Scientist: The target is head completion protein gp6 from Enterobacteria phage HK97.

Its sequence is: MAIDVLDVISLSLFKQQIEFEEDDRDELITLYAQAAFDYCMRWCDEPAWKVAADIPAAVKGAVLLVFADMFEHRTAQSEVQLYENAAAERMMFIHRNWRGKAESEEGS

The starting minibinder is: SREKRRQRQELLNAANRRLAELQDQIFEVAREGGDDARETIASLAAQMEDVGTNFFEGLLAIA

Modelled complex:
């Protein structure tokens, strides 16, 4: 079930998104890339995506946006500001597995 | 480069604007309901997927 983010989107493309051409921070950039990918995968919650080829192109666009936002704010944690990236969420909206999420009856 | 940064920003702004319009239309159709609502929402969702796909492909082309 673990998909390697660099099988989905090349490290080169992540680096171009933030215009970072040097090689001395590849481990840090990969960490942010993996965090952004994990956030998008958790947000979509789609069990049918088992290998890199399953990831829709629109979701890859969202991953790059989330990654750039995380890198700009320089946080390794997935909790801050990621929820405010409306464009990324809209790209993922149609791919989100809404199974049971909208039908919560808590507090009735 | 600065030109590529501008291109990515323009691509993002165009995509986000279109996605917001389509999402608003989906919510409006869902609120109104009717016999055609499901088909209309499916068409709007397909357009949203196209916008997202074109955005990612645009980033690849700029790269």
């Amino acid at each position: 079930m673990a998909i390697d983010v660099l099988d989905v989107i090349s490290l080169s493309l992540f680096k171009q998104q933030i215009e970072f051409e040097e090689d001395d921070r590849d481990e840090l950039i990969t960490l942010y890339a993996q965090a952004a990918f994990d956030y998008c995968m958790r947000w979509c919650d789609e069990p049918a995506w088992k290998v890199a080829a399953d990831i829709p192109a629109a979701v890859k666009g969202a991953v790059l946006l989330v990654f750039a936002d995380m890198f700009e704010h320089r946080t390794a944690q997935s909790e801050v500001q990621l929820y405010e990236n409306a464009a990324a969420e809209r790209m993922m909206f149609i791919h989100r597995n809404w199974r049971g999420k909208a039908e919560s009856e808590e507090g009735s | 480069s600065r030109e590529k940064r501008r291109q990515r920003q323009e691509l993002l702004n165009a995509a986000n604007r279109r996605l917001a319009e389509l999402q608003d239309q989906i919510f409006e159709v869902a609120r109104e309901g009717g016999d055609d609502a499901r088909e209309t929402i499916a068409s709007l969702a397909a357009q949203m997927e196209d916008v997202g796909t074109n955005f990612f492909e645009g980033l690849l082309a700029i790269a």

Colleague: All structures and outcomes here are computed predictions, not measurements, and real binding may differ.

Scientist: Take the candidate with binder mutations p.Asn54Asp and p.Phe56Trp: does binding drop?

Colleague: No, predicted binding holds about steady, so the starting design remains the current lead. Binder position 54 has no stable target contact either way. Binder Phe56 rests against target Leu13, Ala57, Lys60, Gly61 and Leu64. Tryptophan trades Gly61 for target Ile9, while binder Leu59 and Leu60 lose their contacts, perhaps offsetting the larger ring's reach.

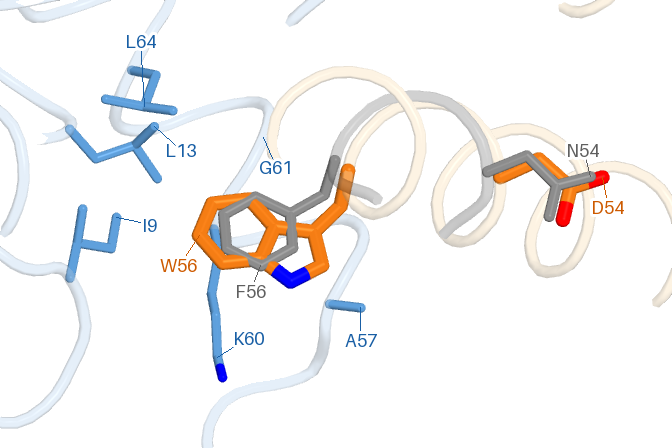
Mutations p.Phe56Trp and p.Asn54Asp are shown with old side chains gray, new ones orange, and target residues including Ile9, Leu13 and Leu64 blue. Only one of the repeated predictions is pictured each time, with dashes for its possible hydrogen bonds; the text counts only contacts that most of the models share.

Scientist: After p.Asn16Asp and p.Gly52Leu, does the binder attach better?

Colleague: No, it is predicted to attach far less well, and the pair is dropped. In the first helix, binder Asn16 touches target Ala87 and hydrogen-bonds to Arg90. In the second, binder Gly52 grazes target Ala57, Ala58 and Met91. The mutant cannot be placed reliably on the target, so its contacts offer no explanation.

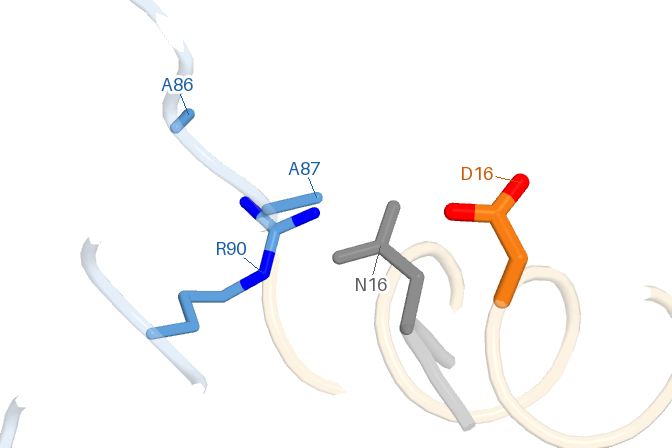
Mutation p.Asn16Asp is shown with target Ala86, Ala87 and Arg90.

Scientist: What consequence does p.Asn16Asp have alone?

Colleague: Predicted binding becomes far stronger, making this the current lead. Binder Asp16 still touches target Ala87, but the hydrogen bond to Arg90 becomes a salt bridge. Adding a complementary charge without extra bulk probably explains the gain. This also implicates p.Gly52Leu in the previous loss, possibly through crowding.

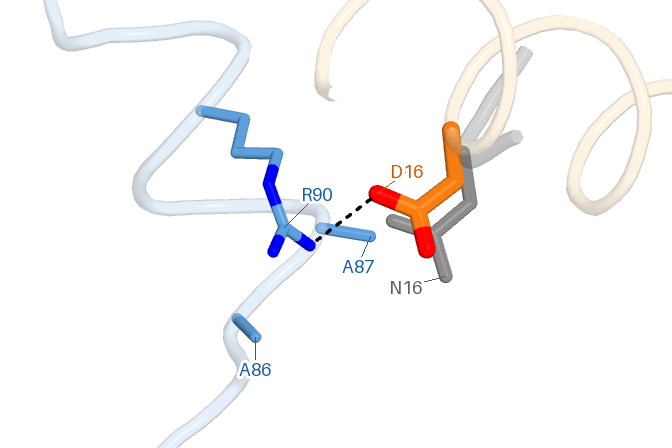
Target Ala86, Ala87 and Arg90 appear beside p.Asn16Asp.

Scientist: Judge p.Gln9Arg with p.Phe56Trp: does binding fall?

Colleague: No, modelled binding stays about level, and neither is kept. Neither residue at binder position 9 engages the target steadily. Binder Trp56 again reaches target Ile9 as the neighbouring binder leucines lose their contacts. Binder Arg8 also exchanges packing against target Glu19 for a hydrogen bond to the backbone of target Gln16, with no evident net benefit.

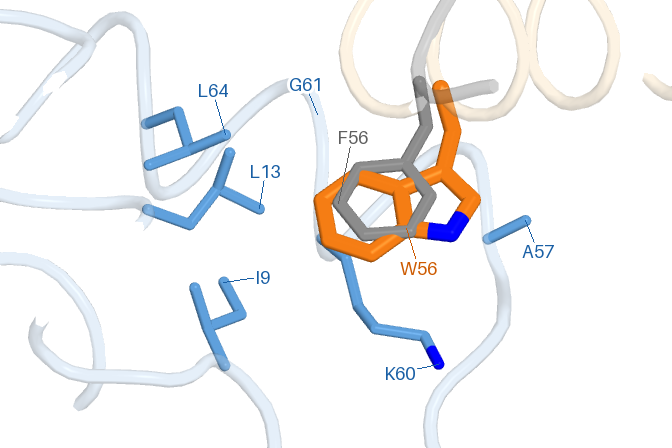
Mutation p.Phe56Trp is shown among target Ile9, Leu13, Ala57, Lys60, Gly61 and Leu64.

Scientist: Can you say whether p.Glu49Gln with p.Phe56Leu improves attachment?

Colleague: It weakens the predicted attachment, so the current lead stands. Binder Glu49 lies against target Ile94 and His95, whereas glutamine keeps only His95. Binder Leu56 retains target Ala57 and Lys60 but loses Leu13, Gly61 and Leu64. Leucine probably underfills the hydrophobic patch that the ring covers, although the two mutations are not separated.

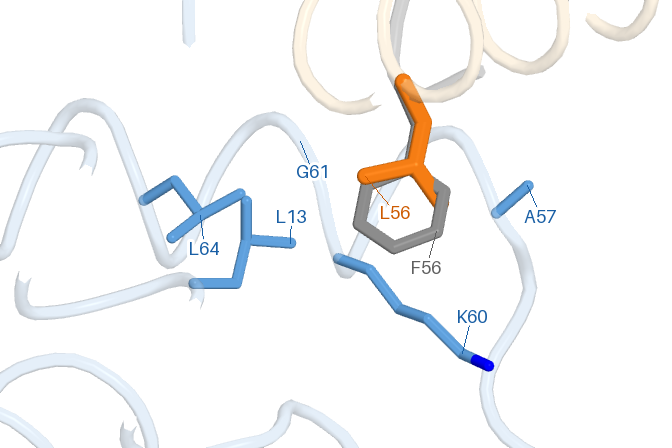
Mutation p.Phe56Leu appears with target Leu13, Ala57, Lys60, Gly61 and Leu64.

Scientist: What do p.Ala15Leu and p.Gly52Ala do to binding?

Colleague: It becomes far weaker in the prediction, and both are discarded. Both binder positions go from glancing contact to packing against target Met91, with binder Ala52 also meeting target Ala58. Contacts shift elsewhere: binder Asp16 loses target Ala87, and binder Ala20 loses target Arg90. Extra bulk may disturb how the helices sit. That would fit the earlier leucine at 52, but either mutation could be responsible.

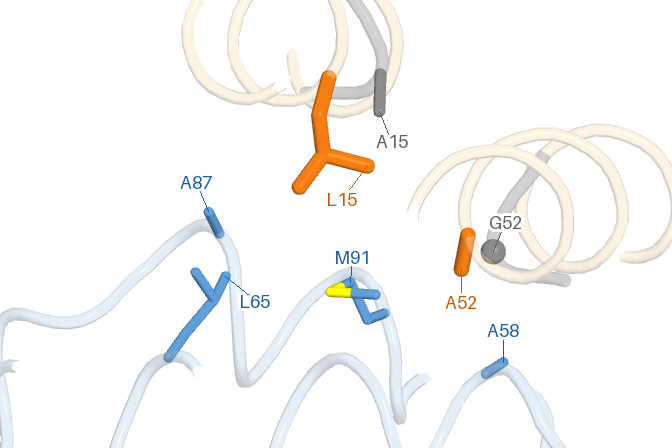
Mutations p.Gly52Ala and p.Ala15Leu are shown with target Ala58, Leu65, Ala87 and Met91.

Scientist: Consider p.Glu49Ala: does binding drop?

Colleague: No, predicted binding climbs slightly, and this becomes the current lead. Binder Glu49 presses against target Ile94 and His95, while alanine only brushes them. The gain may come from removing a charged group from beside hydrophobic Ile94, or from alanine's preference for helices.

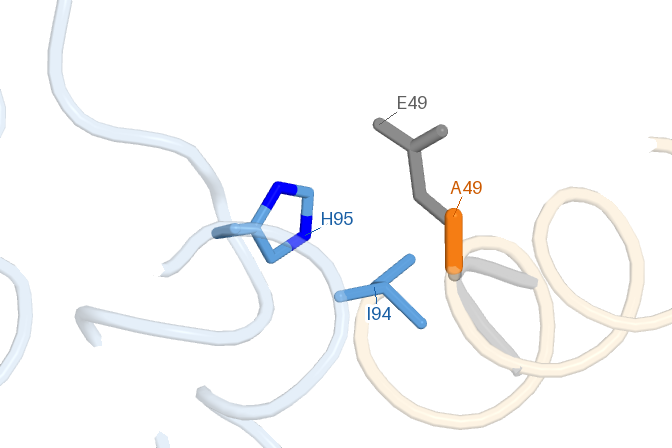
Target Ile94 and His95 appear beside p.Glu49Ala.

Scientist: With p.Gln23Phe and p.Leu59Lys, does the binder hold on better?

Colleague: No, it is expected to hold far less well, so neither carries forward. In the current lead, binder Gln23 touches target Phe93 and binder Leu59 touches target Leu64. No dependable bound arrangement emerges for the mutant. A charge beside Leu64 could be costly, as could a bulky ring at binder position 23, but the cause is unresolved.

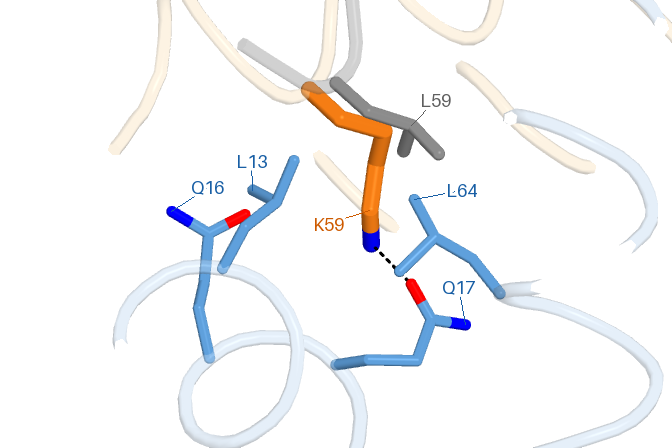
Mutation p.Leu59Lys is shown with target Leu13, Gln16, Gln17 and Leu64.

Scientist: What effect does p.Leu60Glu have?

Colleague: Essentially none on computed binding, and leucine stays. Binder Leu60, late in the second helix, leans on target Leu13, which glutamate hardly reaches. This hydrophobic contact seems to contribute little.

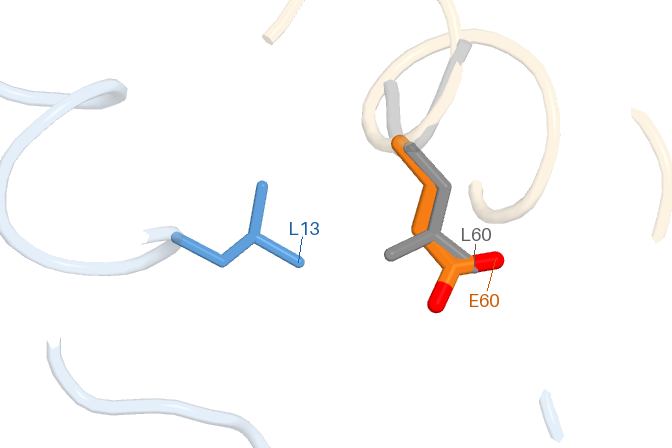
Target Leu13 appears beside p.Leu60Glu.

Scientist: Judge the p.Ala49Leu candidate: does binding decline?

Colleague: No, it is predicted to hold about steady, so alanine remains. Binder Leu49 restores packing against target Ile94, but binder Leu59 loses target Leu64 and binder Ala63 loses target Gln16. Binder Gln23 and Phe27 also pick up target Glu106. The gains and losses may simply cancel.

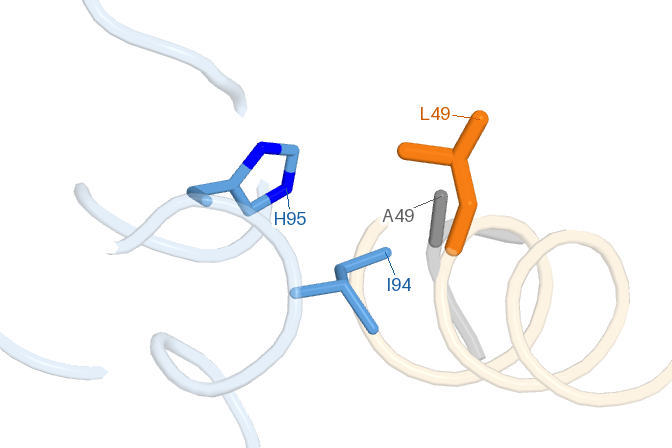
Mutation p.Ala49Leu is shown with target Ile94 and His95.

Scientist: Does the binder attach better after p.Thr53Trp?

Colleague: No, modelled attachment is about as before, and the mutation is left out. Binder Thr53 sits against target Ala57, and so does tryptophan. The much larger ring finds no further partner, suggesting that its extra surface goes unused.

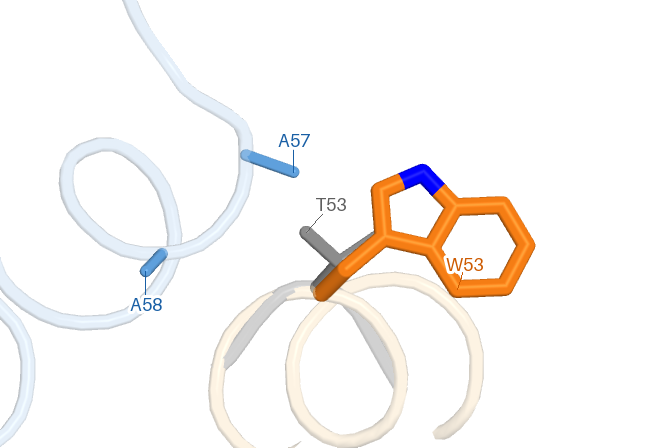
Mutation p.Thr53Trp appears with target Ala57 and Ala58.

Scientist: What follows from p.Thr53Asn?

Colleague: Predicted binding is roughly unchanged, so threonine stays. Binder Asn53 keeps the contact with target Ala57 and adds a hydrogen bond to the backbone of target Ala58. An interface hydrogen bond replaces bonds to water, which may be why this one brings no clear gain.

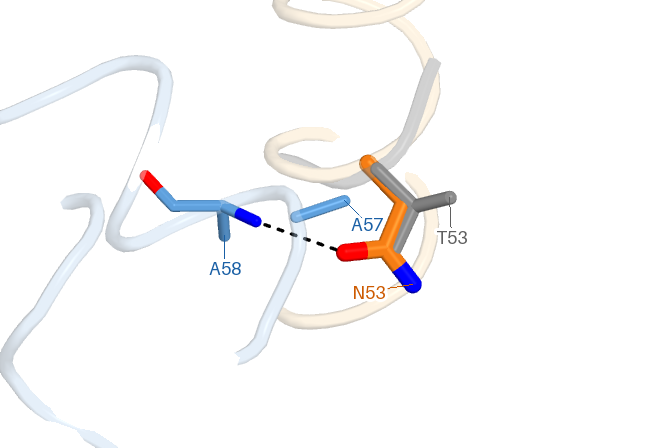
Target Ala57 and Ala58 are shown beside p.Thr53Asn.

Scientist: Take p.Arg17Ala with p.Phe27Leu: does binding drop?

Colleague: No, computed binding rises slightly, and both enter the current lead. Binder position 17 has no lasting target contact before or after. Binder Phe27 packs against target Phe93, whereas leucine only skims it in this candidate. The contacts do not explain the gain, and neither mutation can be credited alone.

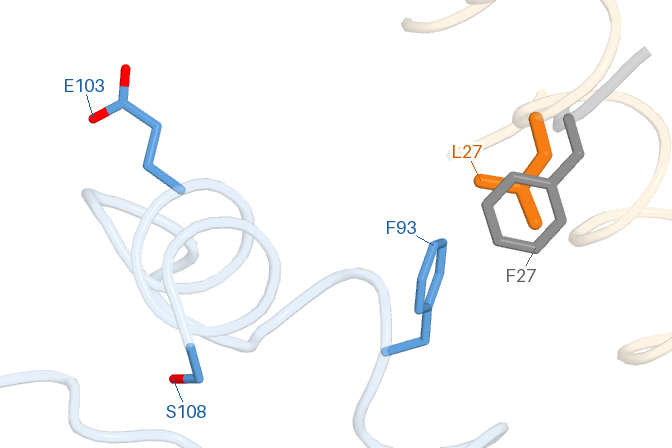
Mutation p.Phe27Leu is shown with target Phe93, Glu103 and Ser108.

Scientist: Is attachment better after p.Ala15Ser and p.Asp50Thr?

Colleague: Yes, slightly better in the prediction, making this the current lead. Binder Ala15 grazes target Met91, while serine has no stable target contact. Binder position 50, in the second helix, loses a negative charge but has no steady partner either way. The contacts leave this joint gain unexplained.

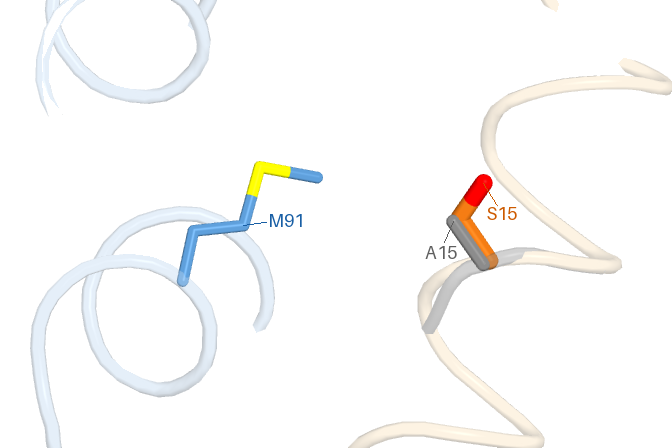
Target Met91 appears with p.Ala15Ser.

Scientist: What consequence do p.Ala45Met and p.Phe56Trp have?

Colleague: Predicted binding becomes far weaker, and both are dropped. Binder Met45 touches target Ile94, as alanine does, and binder Trp56 again swaps target Gly61 for Ile9. Binder Gln23 and Ile26 lose target Phe93, and binder Leu59 loses target Leu64. Since the earlier Trp56 candidates are about neutral, suspicion falls on methionine crowding the interface, though the combination may matter.

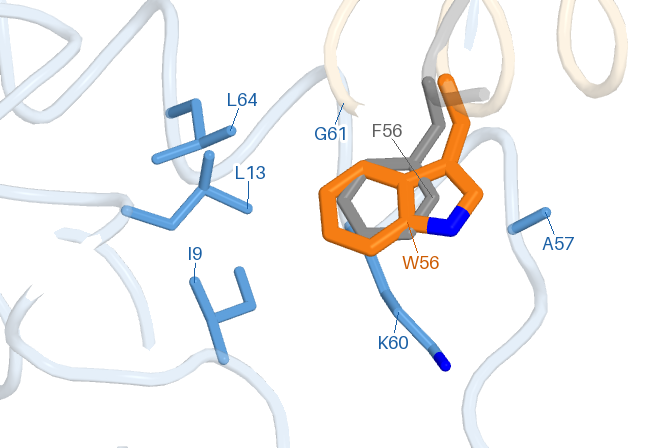
Mutation p.Phe56Trp appears among target Ile9, Leu13, Ala57, Lys60, Gly61 and Leu64.

Scientist: Judge p.Ala45Pro with p.Leu60Glu: does binding fall?

Colleague: Yes, modelled binding falls sharply, so the current lead stands. Packing fades to a faint touch between binder position 45 and target Ile94, and between binder position 60 and target Leu13. The binder's first helix also loses contacts with target Arg90 and Phe93. Because p.Leu60Glu alone is about neutral in an earlier candidate, proline is the likelier cause. It lacks a backbone hydrogen-bond donor and may distort the second helix.

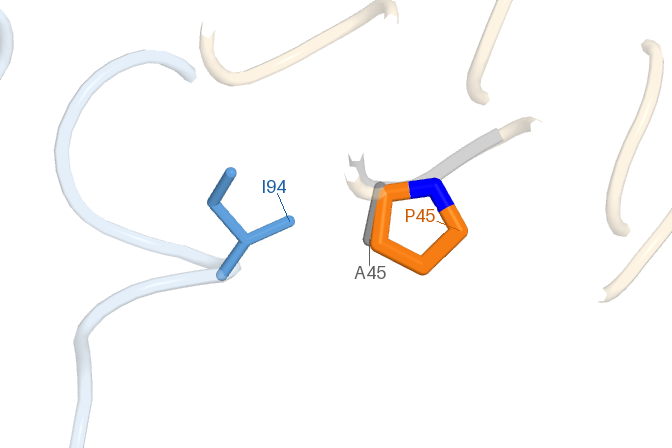
Mutation p.Ala45Pro is shown beside target Ile94.

Scientist: Can you say whether the binder attaches better after p.Arg8Thr?

Colleague: It is expected to attach less well, so arginine stays. Binder Arg8, early in the first helix, lies against target Glu19 and forms a salt bridge with it. Short, uncharged threonine makes no steady contact, so losing that pairing probably explains the decline.

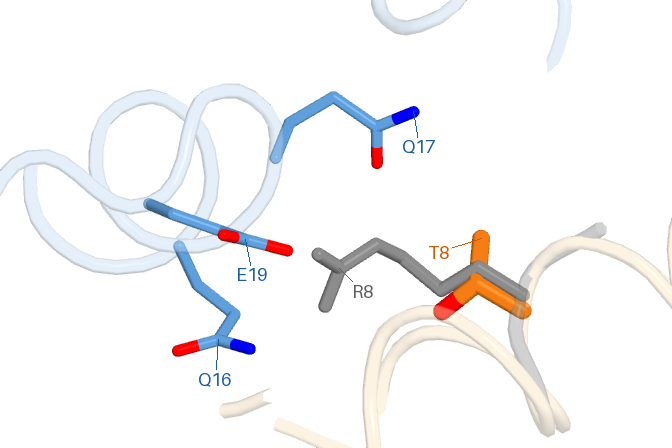
Mutation p.Arg8Thr appears with target Gln16, Gln17 and Glu19.

Scientist: How do p.Ala20Thr and p.Ala63His affect binding?

Colleague: Predicted binding becomes weaker, and neither is kept. Binder position 20 switches from packing against target Arg90 to hydrogen-bonding with it. At the binder's tip, Ala63 touches target Gln16, while histidine adds target Leu13 and a hydrogen bond to Gln17. Binder Leu59 loses target Leu64. Threonine might perturb the Arg90 site, or histidine might shift the helix end, but their effects cannot be separated.

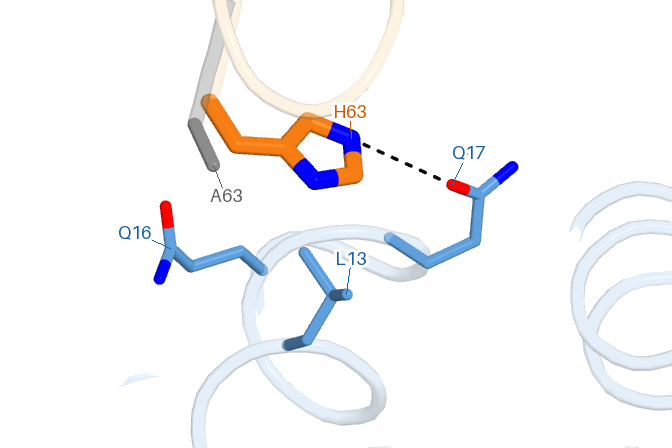
Mutation p.Ala63His is shown with target Leu13, Gln16 and Gln17.

Scientist: Which design is best overall?

Colleague: The one carrying p.Ala15Ser, p.Asn16Asp, p.Arg17Ala, p.Phe27Leu, p.Glu49Ala and p.Asp50Thr. It is predicted to bind far better than the start, with a confidently modelled interface.

Its sequence is: SREKRRQRQELLNASDARLAELQDQILEVAREGGDDARETIASLAAQMATVGTNFFEGLLAIA

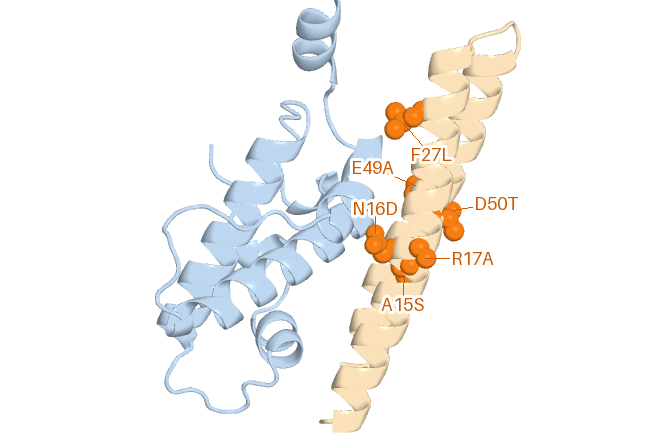
The whole final complex shows the target in pale blue and the binder in pale orange, with side chains that differ from the start as orange spheres.

Scientist: What does this target want from a binder?

Colleague: The predictions favor complementary charges on the first helix. Binder Asp16 opposite target Arg90 gives the clearest gain, while binder Arg5 and Arg8 both pair with target Glu19.

They also favor a closely fitted hydrophobic face. Binder Phe56 covers the patch around target Leu13, Gly61 and Leu64, where tryptophan shows no advantage. Binder Leu12, Leu19 and Phe55 cover target Leu65 and Met91 between them, although those positions are never varied. Binder Gln23, Ile26, Leu27 and Met48 gather around target Phe93, binder Ala45 meets target Ile94, and binder Leu59 meets target Leu64. Alanine suffices at binder position 49, while positions 53 and 60 tolerate change.

The predictions argue against losing binder Arg8. Less certainly, because the evidence comes from paired mutations, they favor keeping binder positions 15, 20, 45 and especially 52 small, and avoiding proline at 45, a smaller side chain at 56, a bulky ring at 23 or lysine at 59.